# A minibinder against a Gordonia glyoxalase

The target was a glyoxalase from Gordonia.

Target sequence: MSDPAITPAVCYRDPRAAVAWLGTAFGFTPTVVIESPDGDPARSHYEVSPGGAAALAVSGIWAEWTRSPHDSGGNTQWLTVRLPEEVGAAGLDAHCERARSAGAEITDEPADEFFGDRRYRAVDPEGHHWTFAVHVRDVGQAEAEEFLGHRIERWS

Starting binder: GRRYREEELTPEERRVRRALEKKMRRIAREMGFAEFSEEEQRSVLRQLREQMDEYLEEFVRENR

This is the structural model for those sequences.
């Protein structure tokens, strides 16, 4: 199993609590939990798997450039997590209800998009923005061009 | 989890162990391991080793 080419780090004021919350809300599984001996979460290392071979670091605040959206007043990134196709539209909707029940703010309810995905969007309690998507149907180039009203040079 | 001697592992299992060791060294570096006290270093290494051993044991169990 190879390391992924990119491992995003998402910053939380309390990353230990965030690992637990991400597990409850989004079903992310903890894959590395190394606690610093002094108990300072900013000096600990946490990784979760959002699925597949992907890895996500759940970081504390340990430098001036590692900041929470709660403290900075905004985001410079968001993350899209693709669920396995076999969960289907119903699985995506159940995922959304799980996230809502755990306290996520649902900003876009699950809906089918023209490109064959069903997706929803949420904000976690720290203020990070998440999109969850699942493939629900194949969309051909002709159909996509009709919806957008222009040609698509590279589709597949 | 269980620790394996090299001769107890298949070539594929040895590759997984090497990949895990590489990942654990990366994690230690990112945590600033070199700046930890000796006691802190021992605690971190123990935790890294335990998680690597657990993963490898599960991999072996599920692929044999």
């Amino acid at each position: 199993m190879s390391d992924p080419a990119i491992t995003p780090a998402v910053c939380y004021r309390d990353p230990r609590a965030a690992v637990a919350w991400l597990g409850t809300a989004f079903g992310f599984t903890p894959t590395v939990v190394i606690e610093s001996p002094d108990g300072d979460p900013a000096r600990s290392h946490y990784e979760v798997s959002p699925g597949g071979a992907a890895a996500l670091a759940v970081s504390g605040i340990w430098a001036e450039w590692t900041r929470s959206p709660h403290d900075s007043g905004g985001n410079t990134q968001w993350l899209t997590v693709r669920l396995p196709e076999e969960v289907g539209a119903a699985g995506l909707d159940a995922h959304c209800e799980r996230a809502r029940s755990a306290g996520a703010e649902i900003t876009d309810e699950p809906a089918d998009e023209f490109f064959g995905d069903r997706r929803y969007r949420a904000v976690d309690p720290e203020g990070h923005h998440w999109t969850f998507a699942v493939h629900v149907r194949d969309v051909g180039q002709a159909e996509a061009e009709e919806f957008l009203g222009h040609r698509i040079e590279r589709w597949s | 989890g269980r620790r394996y001697r090299e001769e107890e592992l298949t070539p594929e299992e040895r590759r997984v162990r090497r990949a895990l060791e590489k990942k654990m060294r990366r994690i230690a570096r990112e945590m600033g391991f070199a700046e930890f006290s000796e006691e802190e270093q021992r605690s971190v290494l123990r935790q890294l080793r335990e998680q690597m051993d657990e993963y490898l044991e599960e991999f072996v169990r599920e692929n044999r």

Every structure and binding change described here was predicted by computer, not measured in the lab.

## Around the target's I34 and the binder's loop

Once M31T was made, the binder was predicted to grip the target more loosely than the template, meaning the best design so far. In the first helix, M31 had packed against the target's I34, S44 and H45. The variant had no reliable pose, perhaps because a short, polar threonine could not span that surface.

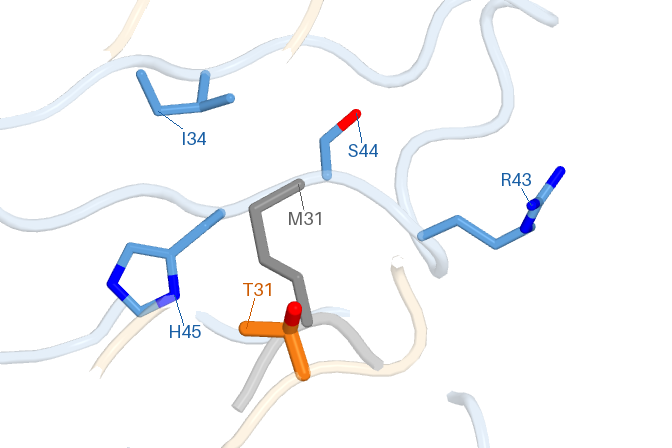
M31T overlaid on the earlier design's pose near target I34, R43, S44 and H45, with the old side chain gray, the new one orange and target residues blue. Dashes in these pictures mark polar contacts in a single prediction; the text goes by what most predictions agree on, which may be fewer bonds.

What V44S/L48Y produced was much weaker predicted binding. Both original residues, in the second helix, had rested on the target's I34, and V44 also met its P37. No convincing pose remained. Serine may have offered too little hydrophobic surface, or tyrosine too much bulk, but the mutations were not tested separately.

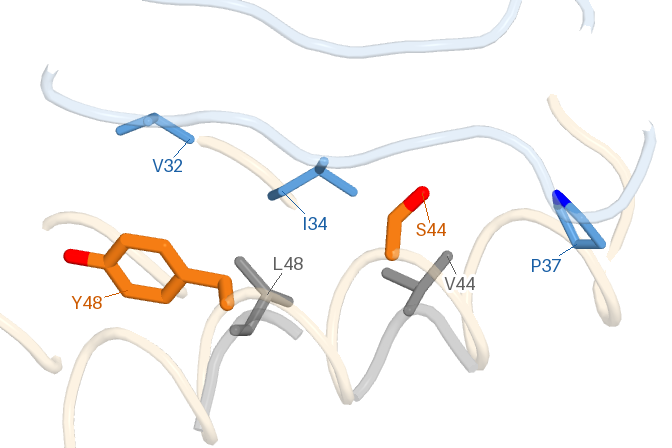
V44S/L48Y with target V32, I34 and P37.

According to the prediction, the F36D/Y55R variant bound worse than the template. The binder's loop residue F36 had leaned on the target's R43, while Y55, in the second helix, only grazed its M1. Charges replaced both aromatic rings and the pose became uncertain, so neither mutation alone could be blamed.

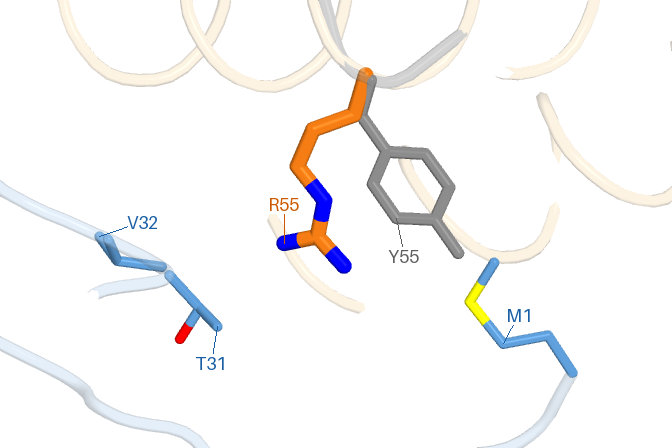
Y55R with target M1, T31 and V32.

## Along the target's strands

With Q51N, predicted binding went up, and this variant became the template. In the second helix, glutamine had packed on the target's V33 and hydrogen-bonded to its backbone. Asparagine kept the bond but packed on I34 instead, suggesting that the shorter amide fitted this strand better. The gain came although the binder's R26 lost its salt bridge to target E47.

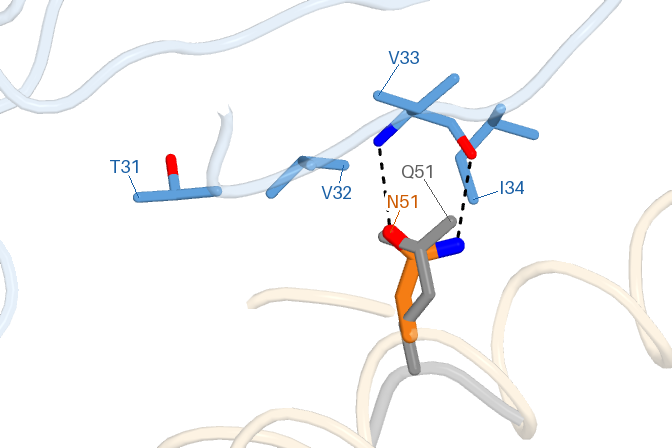
Q51N with target T31, V32, V33 and I34.

In silico, I27R sharply lowered affinity. In the first helix, isoleucine had lain against the target's V32 and H45. Arginine left no dependable pose, probably because a long, charged side chain suited this close packing poorly.

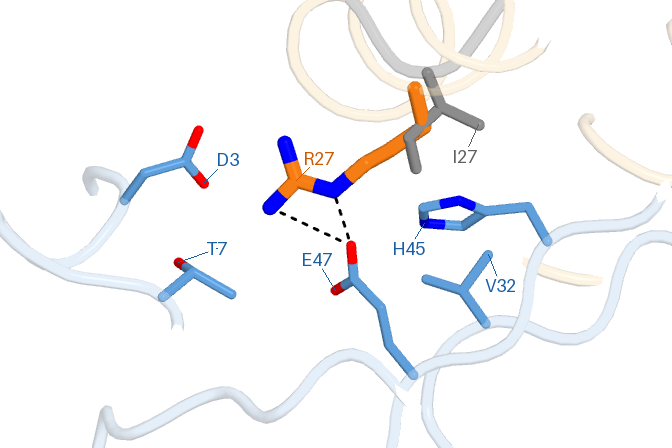
I27R with target D3, T7, V32, H45 and E47.

Once E57A was made, the modelled binder gripped about as tightly as the template, which was retained. Neither residue at this second-helix position touched the target consistently. The binder's N51 picked up packing against target V32, without evident benefit.

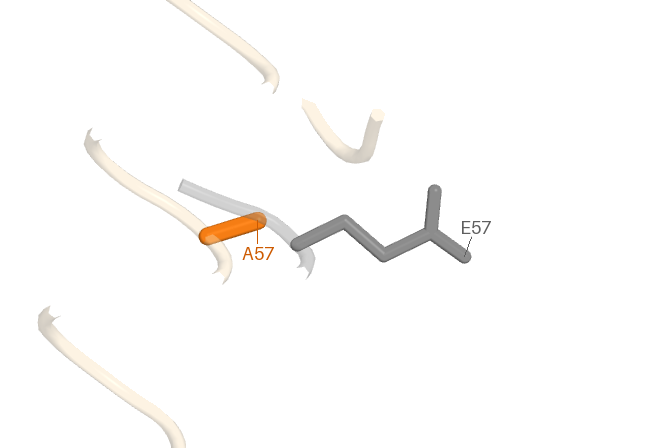
E57A, with no target residue close enough to be drawn.

What K23E produced was far weaker computed binding. The lysine, in the first helix, had formed a salt bridge with the target's E47. Glutamate presumably replaced that attraction with repulsion, and the variant could not be placed with confidence.

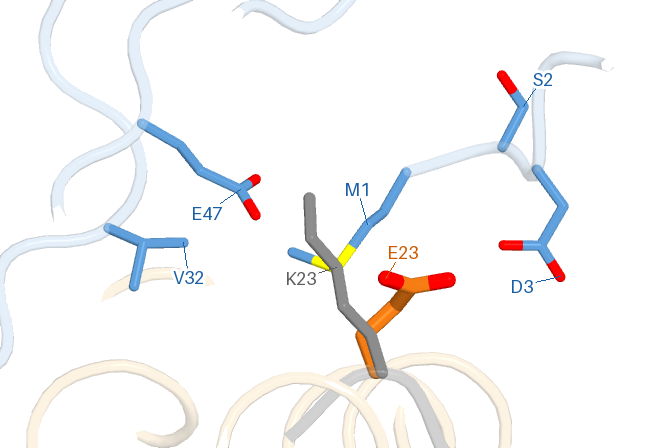
K23E with target M1, S2, D3, V32 and E47.

The K23M variant was predicted to bind far worse than the template. Methionine is long like lysine but neutral, so it could not form the bridge to target E47, and again the pose was uncertain. Together, these two variants suggested that avoiding repulsion was not enough: the positive charge itself mattered.

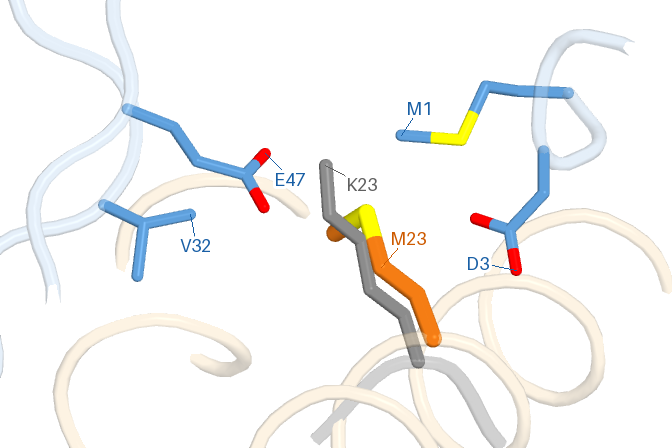
K23M with target M1, D3, V32 and E47.

With Q47R, predicted binding dropped steeply. From the second helix, glutamine had packed on the target's I34 and E35 and hydrogen-bonded to the E35 backbone. Arginine might seem a natural partner for a glutamate, but it yielded no trustworthy pose. The site probably depended more on the amide's fit against the backbone than on charge.

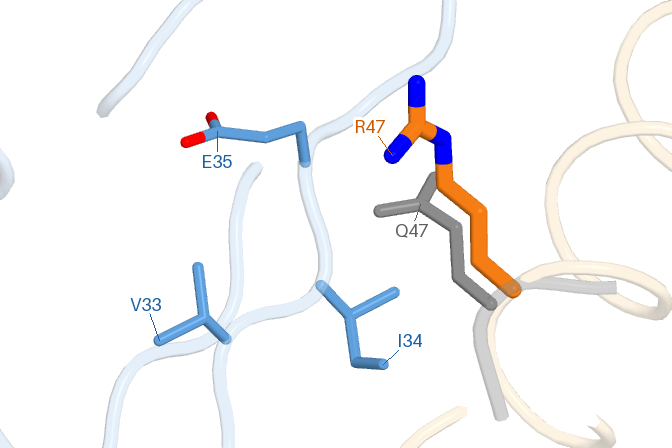
Q47R with target V33, I34 and E35.

## Beside the target's P37

In silico, E40N lowered affinity. Both glutamate and asparagine packed on the target's P37 from the second helix, and the binder's S43 even gained a contact with that proline. The contacts did not explain the decline.

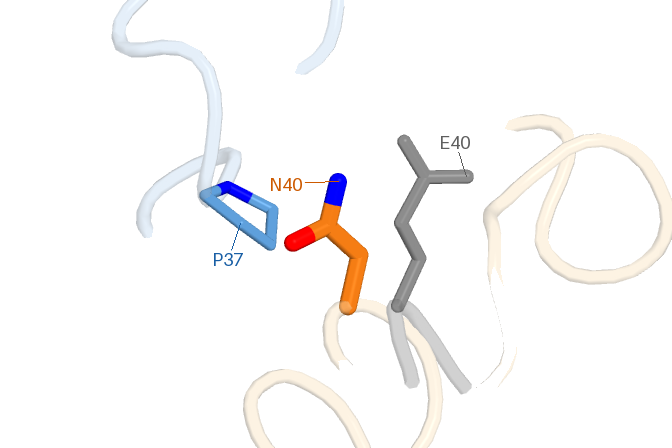
E40N with target P37.

Once F36W was made, the binder was expected to grip more tightly, and the variant took over as template. This loop residue traded packing on the target's R43 for packing on P37. Proline rings often sit well against aromatic faces, and tryptophan's broader ring plausibly reached this one more easily.

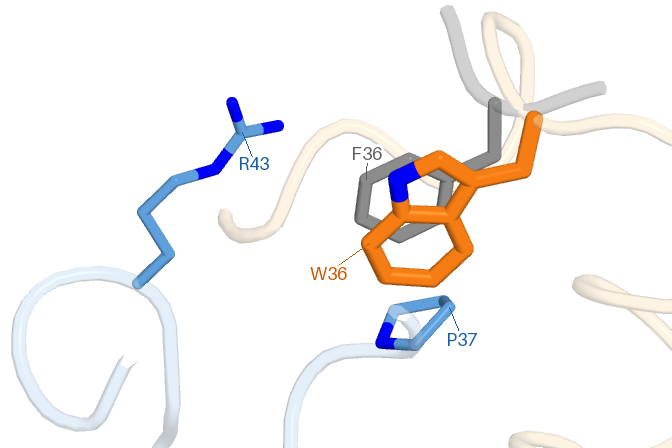
F36W with target P37 and R43.

## The target's H45 and V33

What I27V produced was weaker predicted binding. Valine still met the target's H45, as isoleucine had, but the binder's K23 lost a salt bridge it had made to target D3 in the template. With one carbon fewer, valine may have filled the space less fully. Given the arginine result, the position seemed to need both the right size and a hydrophobic character.

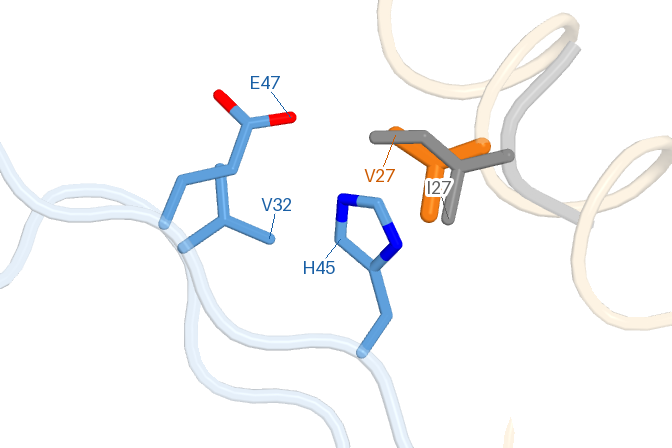
I27V with target V32, H45 and E47.

According to the prediction, the N51S variant bound much worse than the template. Asparagine's hydrogen bond to the backbone of target V33 and its packing on I34 gave way to only faint contact with T31 through I34. Serine was probably too short to engage the strand.

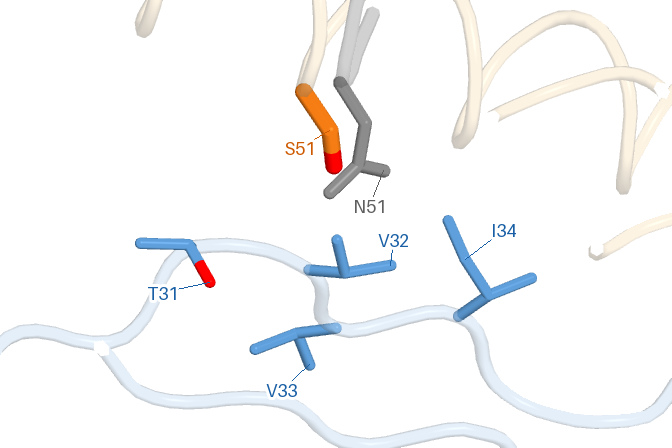
N51S with target T31, V32, V33 and I34.

With the reversion N51Q, computed binding went down. Glutamine kept the hydrogen bond to target V33, but its packing shifted from I34 back to V33, and the binder's Q47 stopped packing on target E35. Asparagine thus appeared to have the best length of the three residues tried, reaching the backbone without unsettling nearby contacts.

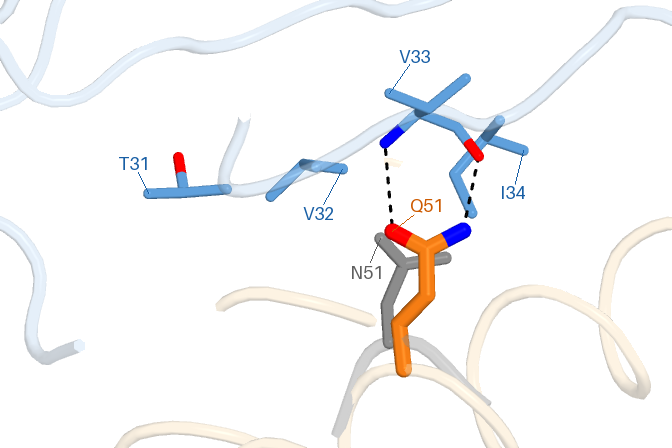
N51Q with target T31, V32, V33 and I34.

## The target's N-terminus and nearby strands

In silico, A19W raised affinity, and the variant became the template. In the first helix, alanine had barely reached the target's M1 and S2. Tryptophan packed on both and hydrogen-bonded to D3. The added contact apparently outweighed the loss of the salt bridge between binder K23 and target D3.

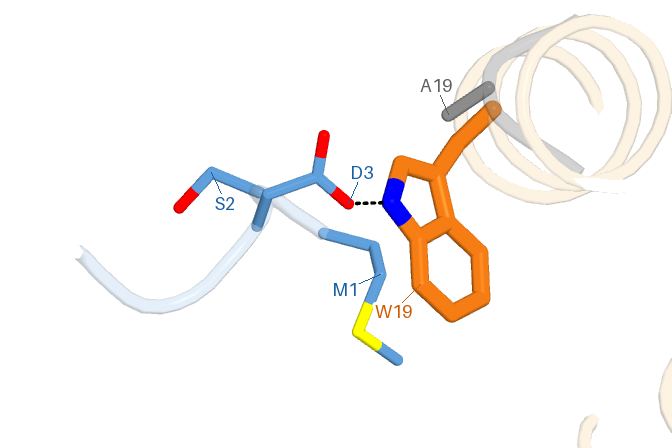
A19W with target M1, S2 and D3.

Once I27R was made on this template, the predicted grip was far looser. Packing on the target's V32 and H45 again gave way to an unreliable pose. The improvements elsewhere had evidently not made room for arginine here.

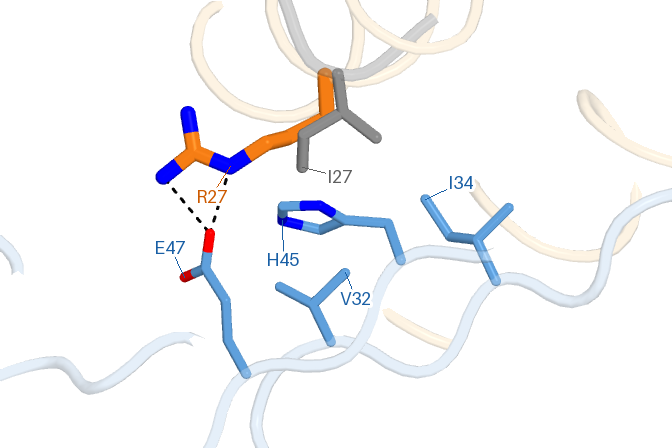
I27R with target V32, I34, H45 and E47.

What W19F/Y55L produced was tighter predicted binding, and both mutations were kept. Phenylalanine gave up the hydrogen bond to target D3 but packed on M1, S2 and D3, suggesting that the bond was dispensable. Where tyrosine had only brushed target M1, leucine settled against T31. The binder's N51 also gained a hydrogen bond to the T31 backbone and packing on V32. Because the mutations came together, the credit could not be divided.

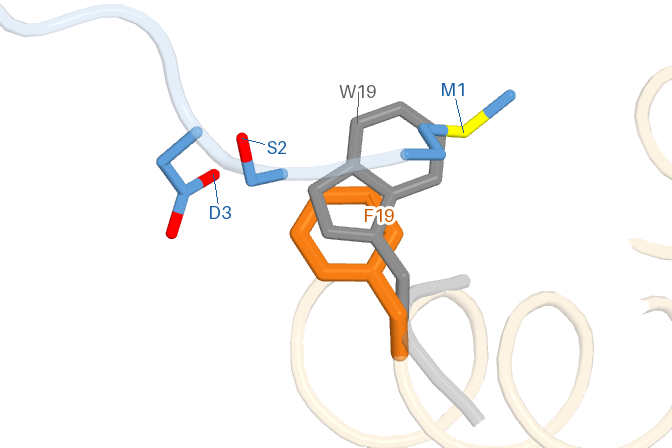
W19F with target M1, S2 and D3.

## The whole interface

The best design overall carried A19F/F36W/Q51N/Y55L. It was predicted to bind far better than the starting binder, with a confidently modelled interface.

Final binder: GRRYREEELTPEERRVRRFLEKKMRRIAREMGFAEWSEEEQRSVLRQLRENMDELLEEFVRENR

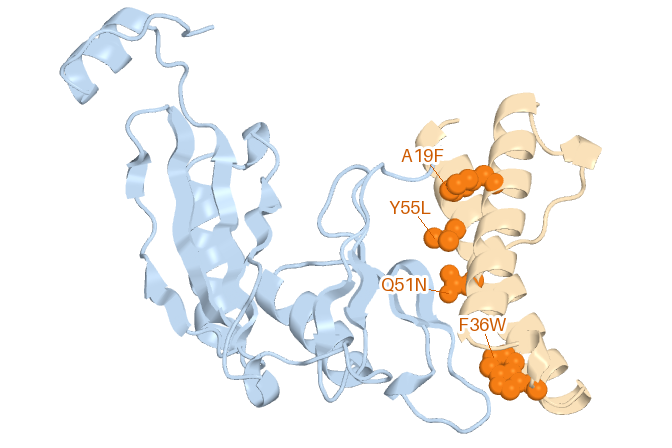
The whole final complex, with the target pale blue, the binder pale orange and side chains that differ from the start shown as orange spheres.

The predictions favored a hydrophobic center on the binder: I27 against the target's H45, and M31 across its I34, S36, S44 and H45. Binder V44 and L48 covered target P37 and I34, though they were tested only as a pair. At the edges, the models preferred an aromatic ring at binder position 19 for the target's N-terminus and tryptophan at 36 for its P37. Leucine at 55 sat on target T31, but its own contribution was never isolated.

The favored polar contacts were specific: a positive charge at binder position 23 for the target's E47, glutamine at 47 for the E35 backbone, and asparagine at 51 for the T31 and V33 backbone. Glutamate was preferred to asparagine at binder position 40 for unclear reasons, while alanine was tolerated at 57.

The predictions argued against shrinking binder residues 27 or 31, placing arginine at 27 or 47, removing the positive charge at 23, or using a side chain longer or shorter than asparagine at 51.